# Fitting a nanobody to a RelE/ParE family toxin

How does a binder grip a surface where oily side chains lie among charged ones? Covering the oily groups helps, but covering a charge strips away its water, a cost that polar partners must repay. This helical face and neighboring strand, on a type II toxin-antitoxin system RelE/ParE family toxin from Parabacteroides, pose just that problem.

The target sequence: MTCEWKKTAMAELTKATKYCAKTFGKRVAEKFLDSVDHQILLLAGNPLMGIHVPELDTSRRQYRTLLVHKLFKLVYYVDEKKSVLYIVSLWDVRRAPSTLISRIRKKKT

The starting nanobody: QLQLVESGGGLVQAGGSMRLSCAASRNFYTFEVGWHRQAPGKQRELVAKIRQGNTDYADSVKGRFTISRDNTKNTVYLQMNSLKVEDTAVYYCAADSIALKATYWGQGTQVTVSS

Co-folded model of the target and the binder:
Amino acid sequence: MTCEWKKTAMAELTKATKYCAKTFGKRVAEKFLDSVDHQILLLAGNPLMGIHVPELDTSRRQYRTLLVHKLFKLVYYVDEKKSVLYIVSLWDVRRAPSTLISRIRKKKT
Amino acid sequence: QLQLVESGGGLVQAGGSMRLSCAASRNFYTFEVGWHRQAPGKQRELVAKIRQGNTDYADSVKGRFTISRDNTKNTVYLQMNSLKVEDTAVYYCAADSIALKATYWGQGTQVTVSS
Repeated sequence: MTCEWKKTAMAELTKATKYCAKTFGKRVAEKFLDSVDHQILLLAGNPLMGIHVPELDTSRRQYRTLLVHKLFKLVYYVDEKKSVLYIVSLWDVRRAPSTLISRIRKKKT
Repeated sequence: QLQLVESGGGLVQAGGSMRLSCAASRNFYTFEVGWHRQAPGKQRELVAKIRQGNTDYADSVKGRFTISRDNTKNTVYLQMNSLKVEDTAVYYCAADSIALKATYWGQGTQVTVSS
């Protein structure tokens, strides 16, 4: 199955990686990005490995999360018709869950 | 730290086909990967690029070249069909990460198209 990053999720990845590079150095940021890329490869082979989070569901989509770093999780859904997994957020687990719910329900298609 | 190794180049007759491979030393799924080429005496030019499922091609190769990615092998391919003498160049693989503000280059592979 193909994995695709939504624009907002890619922007969040970029921001998190830049913060990591500034705070902990480039080598740590490279390891962070490599870990994310590795988890994406695993997820493409097993799309249901993430945890279903019913609180995030909309009428059209069921959302799952996968922890990819101690402080970050992927938020995604599967489009079975297209055989594509869409990553909608790279979420800092320290942020309020209500903010994530609001983002998912305001999401433009 | 990302290393790219091109392979598959060589000599081919005009009208023929060739497939280039770019193997990465680690996962590069979030990178934009492109094939560039540099003919003798010319500037390096982008030939094709792929980011996730989205591809883009130079006008001179549209319909003849296809870029694809196999993430299970950490490899990007360039399938070159209907080759012309003007396609003769050193072909370079490049992986670009905006998140790291870095572009990684392979050392290139020679493609020579004879008439």

Each step makes one or two replacements in the current lead, the best design so far. All structures and outcomes here come from computation, and none is measured in the lab. Numbering runs sequentially along each chain, without an antibody scheme, and the nanobody's binding loops are called CDR1, CDR2 and CDR3.

## CDR1 and the surface around target Asp37

What happens with F28L and F31W, where binder Phe28 only grazes target Asp37 and binder Phe31 rests on target Leu33? Predicted binding is essentially unchanged, so the starting design remains the current lead. Trp31 keeps the Leu33 contact and Leu28 finds no steady partner, which suggests some freedom at both positions.

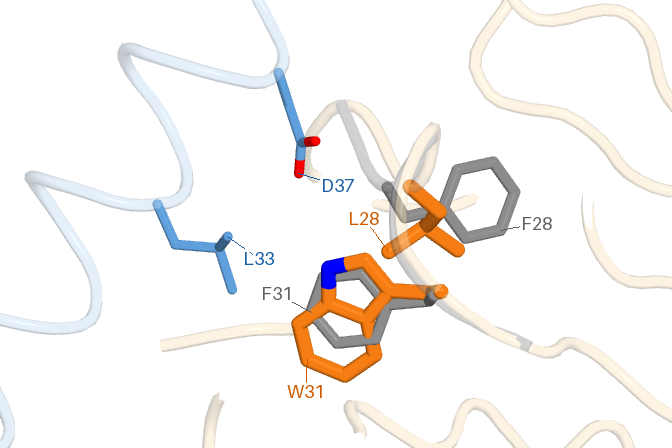
F28L and F31W beside target Leu33 and Asp37, with old side chains gray, new ones orange and target residues blue. In every panel, a dashed line is a polar contact in that particular model; the discussion ignores those that don't recur across predictions.

Binder Thr30 touches target Trp5, Leu13 and Asp37, and hydrogen-bonds to Asp37 through backbone and side chain. How does T30F fare? It scores below the current lead. The variant cannot be placed reliably, but phenylalanine lacks threonine's hydroxyl and probably needs more room than this spot offers.

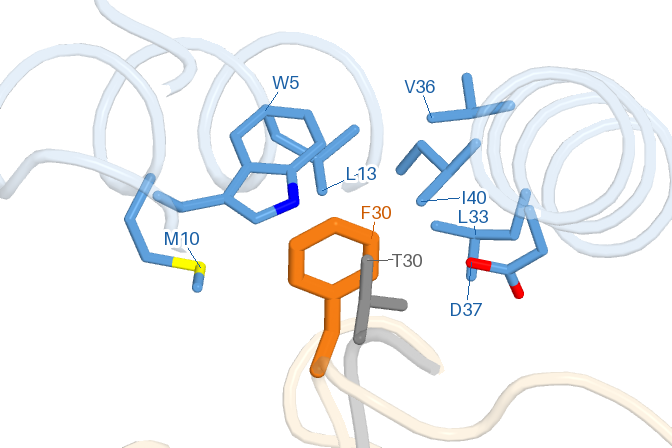
T30F among target residues including Trp5, Leu13 and Asp37.

What about Y29R, given that binder Tyr29 lies against target Cys3 and Ile40 and hydrogen-bonds to the Cys3 backbone? The variant is predicted to bind more weakly. Its position on the toxin is uncertain, though a flexible, charged arginine may be a poor cover for these nonpolar side chains.

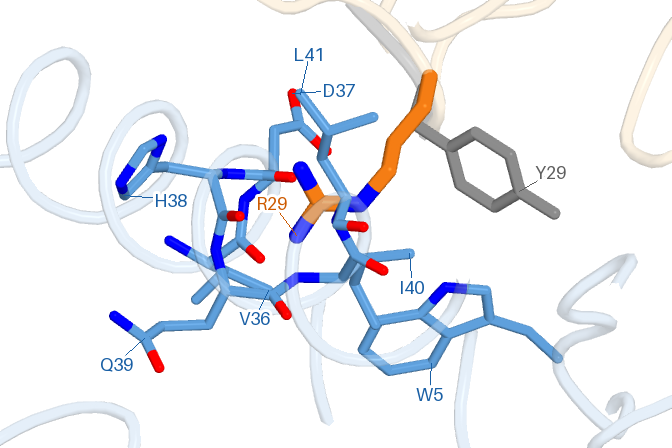
Y29R laid onto the earlier design's pose, near target Trp5, Asp37, Ile40 and Leu41.

Binder Arg26 sits against target Asp34, and binder Asn27 against target Asp37. What do R26Y and N27Y do together? They are predicted to stabilize the complex, and both enter the current lead.

Tyr26 spans target Glu30 and Asp34. Tyr27 covers target Asp37, His38 and Leu41 and makes a backbone hydrogen bond to Asp34. Nearby, binder Tyr29 gains packing and a backbone hydrogen bond with Asp37. The broad rings probably cover more of the helix and help the loop settle, though this step cannot divide the credit between them.

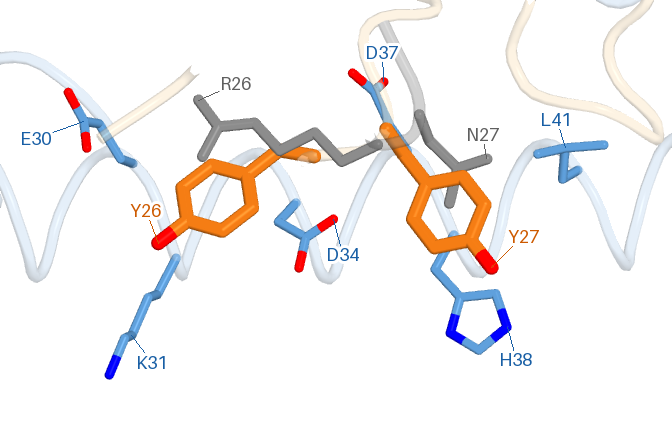
R26Y and N27Y with target Glu30, Asp34, Asp37, His38 and Leu41.

## CDR3 on the helices, CDR2 on the strand

In CDR3, binder Ser97 brushes target Leu33, while binder Ala99 nestles against target Thr14, Thr17 and Leu33. What follows from S97M and A99L? Predicted binding is much weaker, and no dependable arrangement of the complex emerges. Alanine's methyl group already reaches the target, so leucine may crowd it, although Met97 could also be responsible.

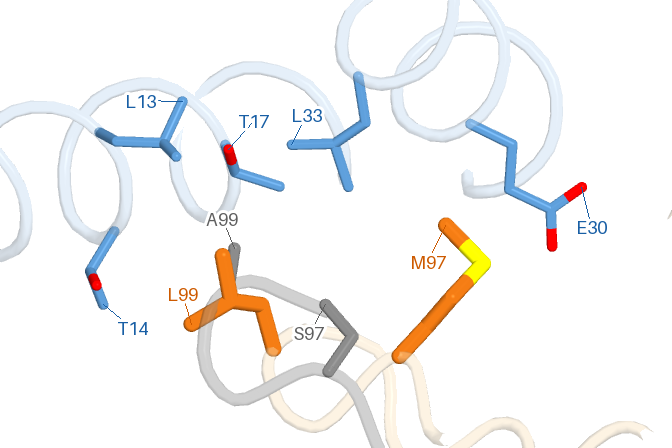
S97M and A99L near target Thr14, Thr17 and Leu33.

Binder Gln52 touches target Trp5 and hydrogen-bonds to its backbone. How does Q52Y do alongside S97Y, at the serine that skims target Leu33? The pair scores far below the current lead, with its contacts unresolved. Glutamine's amide suits the exposed backbone of a strand, and tyrosine may fail to reproduce that geometry. Added bulk at position 97 is another possible cause.

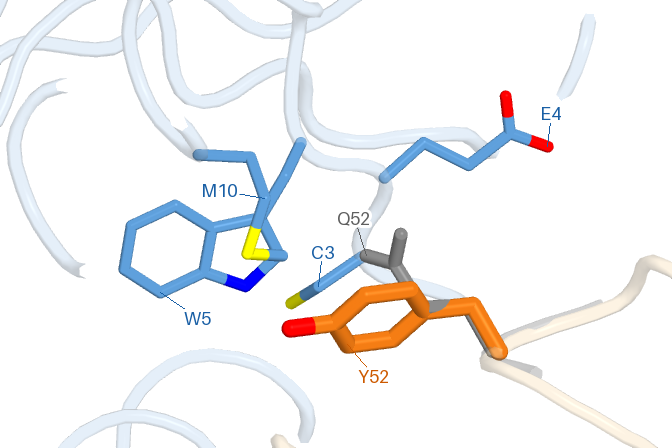
Q52Y beside target Cys3, Glu4, Trp5 and Met10.

## Along the helix from target Lys26 to Leu41

What does Y27N do alone, removing the binder ring that covers target Asp37, His38 and Leu41? It is computed to be unfavorable. Asn27 keeps the backbone hydrogen bond to target Asp34, adds a side-chain one and still touches Asp37 and His38, but it no longer reaches Leu41. Nonpolar coverage seems to be worth more here than an added hydrogen bond, for which water competes.

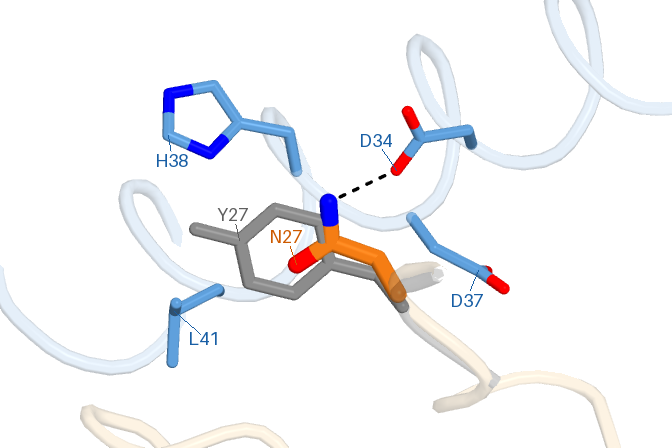
Y27N with target Asp34, Asp37, His38 and Leu41.

Binder Ala102 makes only glancing contact with target Lys26. What is the effect of A102Y? The variant scores about level with the current lead and is not kept. Tyr102 does lie against Lys26, but binder Gln52 loses its packing with target Trp5, as does binder Leu100 with target Glu30. The gain and losses may simply cancel.

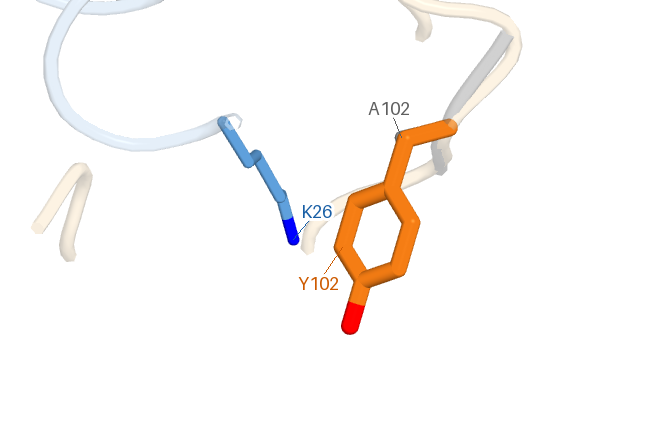
A102Y next to target Lys26.

Binder Tyr26 covers target Glu30 and Asp34, and binder Leu100 fits among target Thr17, Ala29, Glu30 and Leu33. What comes of Y26A with L100F? The pair is predicted to destabilize the complex severely. Without a trustworthy placement the cause is open: alanine gives up the ring's surface, while rigid phenylalanine may fit badly where branched leucine sits.

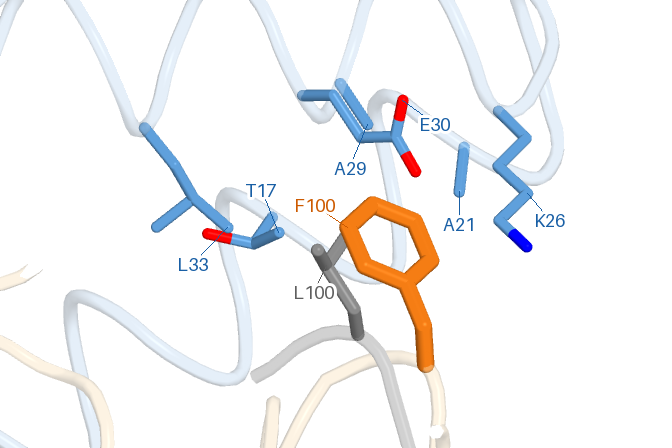
L100F among target Thr17, Ala29, Glu30 and Leu33.

## The strand at target Glu4

Binder Gly53 has no lasting contact with the toxin. Does G53S change anything? The variant is predicted to bind more tightly and becomes the current lead. Ser53 hydrogen-bonds to target Glu4. A small hydroxyl is a natural partner for a carboxylate, which plausibly explains the gain, and replacing glycine may also steady the loop.

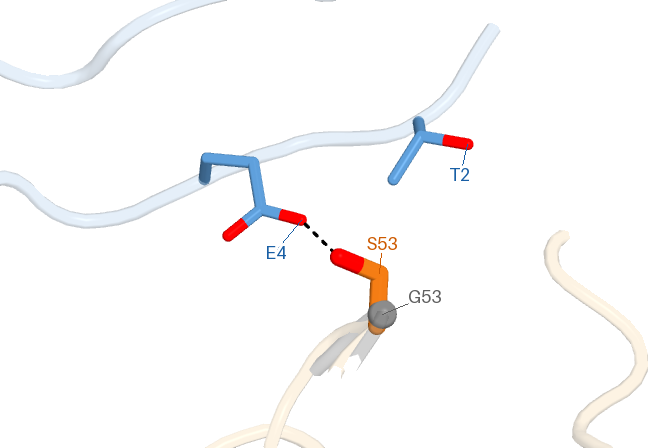
G53S near target Thr2 and Glu4.

Next door, binder Gln52 now leans on target Glu4 and Trp5 while bonding to the Trp5 backbone. What if Q52L is combined with F28V, at a residue just within reach of target Asp37? The combination is computed to be strongly unfavorable, and its binding geometry is unclear. Leucine's side chain cannot hydrogen-bond to the strand, a likely cost, though a contribution from Val28 cannot be excluded.

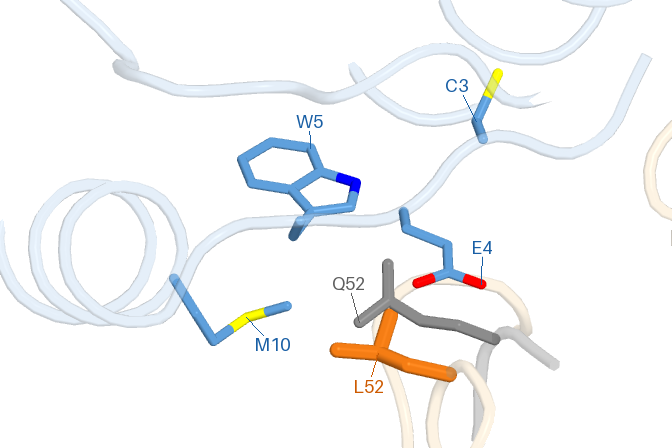
Q52L beside target Cys3, Glu4, Trp5 and Met10.

## CDR1 and its neighboring loops

Binder Tyr26 and Tyr27 together cover target Glu30, Asp34, Asp37, His38 and Leu41. How do Y26R and Y27N, which restore the starting residues, fare with Ser53 present? Predicted binding is far weaker. Arg26 touches only Asp34, Asn27 touches only Asp37, and binder Tyr29 loses its backbone hydrogen bond to Asp37. Even on this acidic stretch, a positive charge apparently cannot make up for the lost rings.

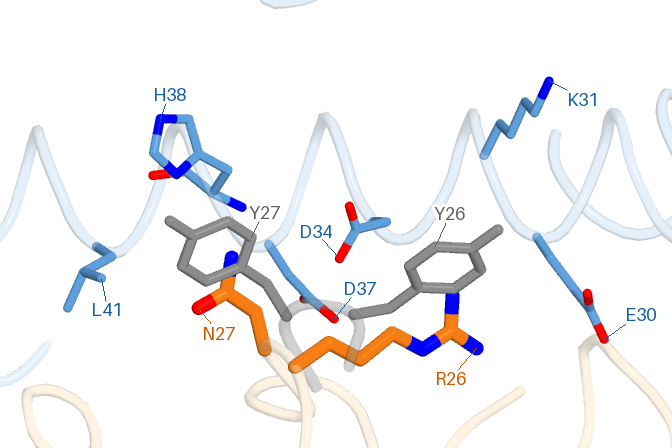
Y26R and Y27N with target Glu30, Asp34, Asp37, His38 and Leu41.

Binder Thr30 hydrogen-bonds to target Asp37 amid target Trp5, Met10 and Leu13, while binder Leu100 meets target Thr17, Ala29, Glu30 and Leu33. Where do T30R and L100Y leave the design? It scores far below the current lead. No convincing placement is found, but both replacements enlarge residues that are already closely surrounded, so crowding is a reasonable guess.

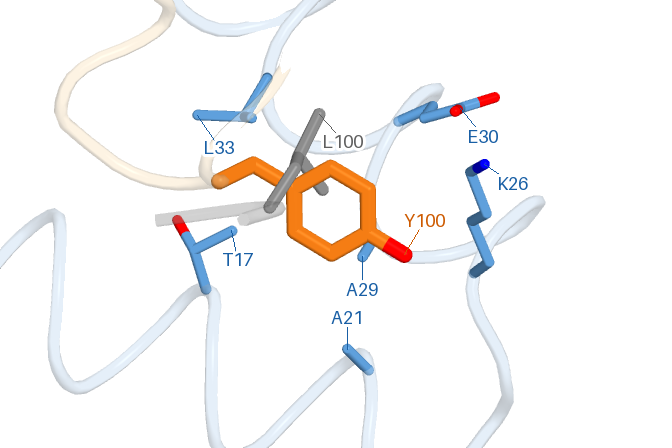
L100Y among target Thr17, Ala29, Glu30 and Leu33.

And F31M with A99Y, where binder Phe31 rests on target Leu33 and binder Ala99 on target Thr14 and Thr17? This variant is predicted to bind much more weakly, and its contacts cannot be assigned. Like the step with Leu99, it suggests little room at position 99, although neither step isolates that replacement.

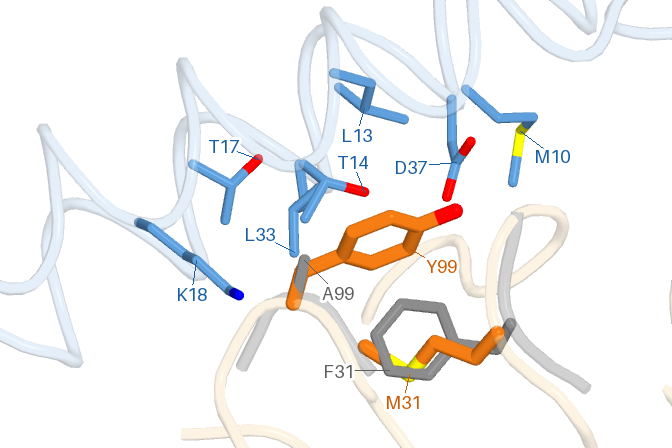
F31M and A99Y near target Thr14, Thr17 and Leu33.

Binder Tyr27 lies over target Asp37, His38 and Leu41, and binder Tyr29 over target Cys3, Asp37 and Ile40. What results from Y27N with Y29R? They are predicted to destabilize the complex greatly.

The new contacts look appealing: Asn27 hydrogen-bonds to target Asp34, and Arg29 forms a salt bridge with Asp37. Yet these positions let go of Cys3, His38, Ile40 and Leu41, and binder Thr30 loses its hydrogen bonds to Asp37 and its contact with target Trp5. The salt bridge probably costs more in disrupted packing and bonding than it returns.

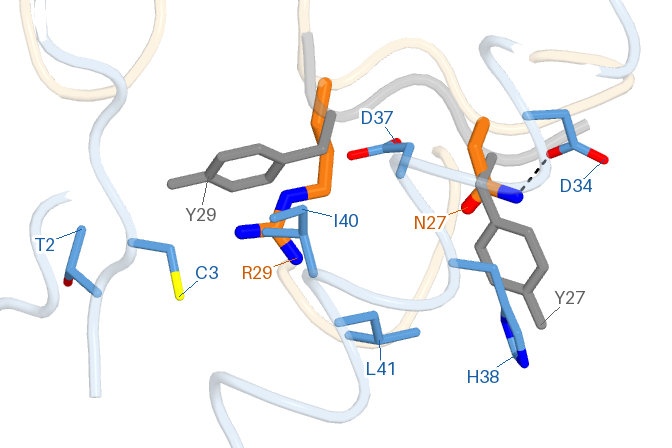
Y27N and Y29R with target Cys3, Asp34, Asp37, Ile40 and Leu41.

Binder Tyr29 hydrogen-bonds to the target Cys3 backbone as well as touching Cys3, Asp37 and Ile40, whereas binder Arg51 has no steady partner. What do Y29I and R51F bring? Predicted binding is stronger, and both join the current lead.

Ile29 gives up Cys3 but keeps the backbone hydrogen bond to Asp37 and sits against target Asp37, Ile40 and Leu41. Phe51 reaches target Met10. Each matches nonpolar surface with nonpolar surface, so either or both may account for the gain.

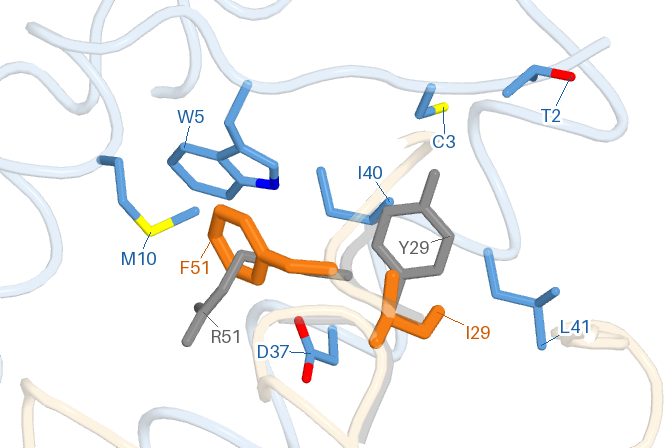
Y29I and R51F with target Cys3, Met10, Asp37, Ile40 and Leu41.

## The interface as a whole

The best design overall carries R26Y, N27Y, Y29I, R51F and G53S. It scores far above the starting nanobody, and its interface is modelled with confidence.

Its sequence: QLQLVESGGGLVQAGGSMRLSCAASYYFITFEVGWHRQAPGKQRELVAKIFQSNTDYADSVKGRFTISRDNTKNTVYLQMNSLKVEDTAVYYCAADSIALKATYWGQGTQVTVSS

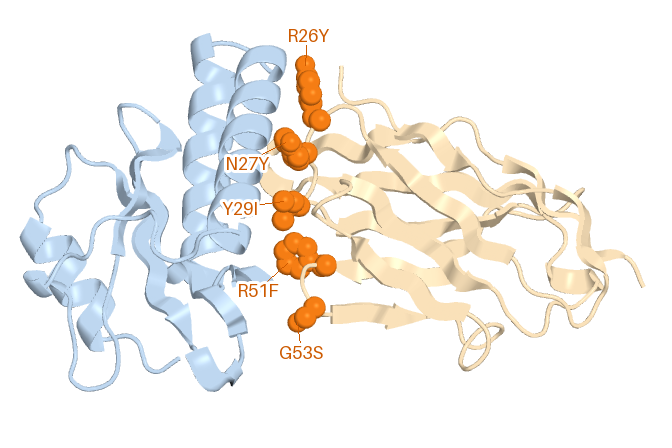
The whole final complex, with the target pale blue, the binder pale orange and side chains that differ from the start as orange spheres.

The predictions favor a binder whose CDR1 covers the helix while hydrogen-bonding to target Asp34 and Asp37, largely through its own backbone. That means tyrosines at binder positions 26 and 27, a side chain with nonpolar surface at 29, and a compact threonine at 30. Position 31 appears to accept either phenylalanine or tryptophan against target Leu33.

In CDR2, they favor phenylalanine at 51 beside target Met10, glutamine at 52 for the strand backbone, and serine at 53, although the serine's bond to target Glu4 is not among the final contacts. In CDR3, small Ala99 and branched Leu100 suit the helical surface.

The predictions argue against bulk at binder position 30, asparagine at 27, and arginine at 29 despite the acids nearby. On the less direct evidence of paired replacements, they also discourage enlarging positions 97, 99 and 100 or removing the amide at 52. Across this site, they favor close nonpolar packing that leaves the existing hydrogen bonds to target Asp37 and the Trp5 backbone in place.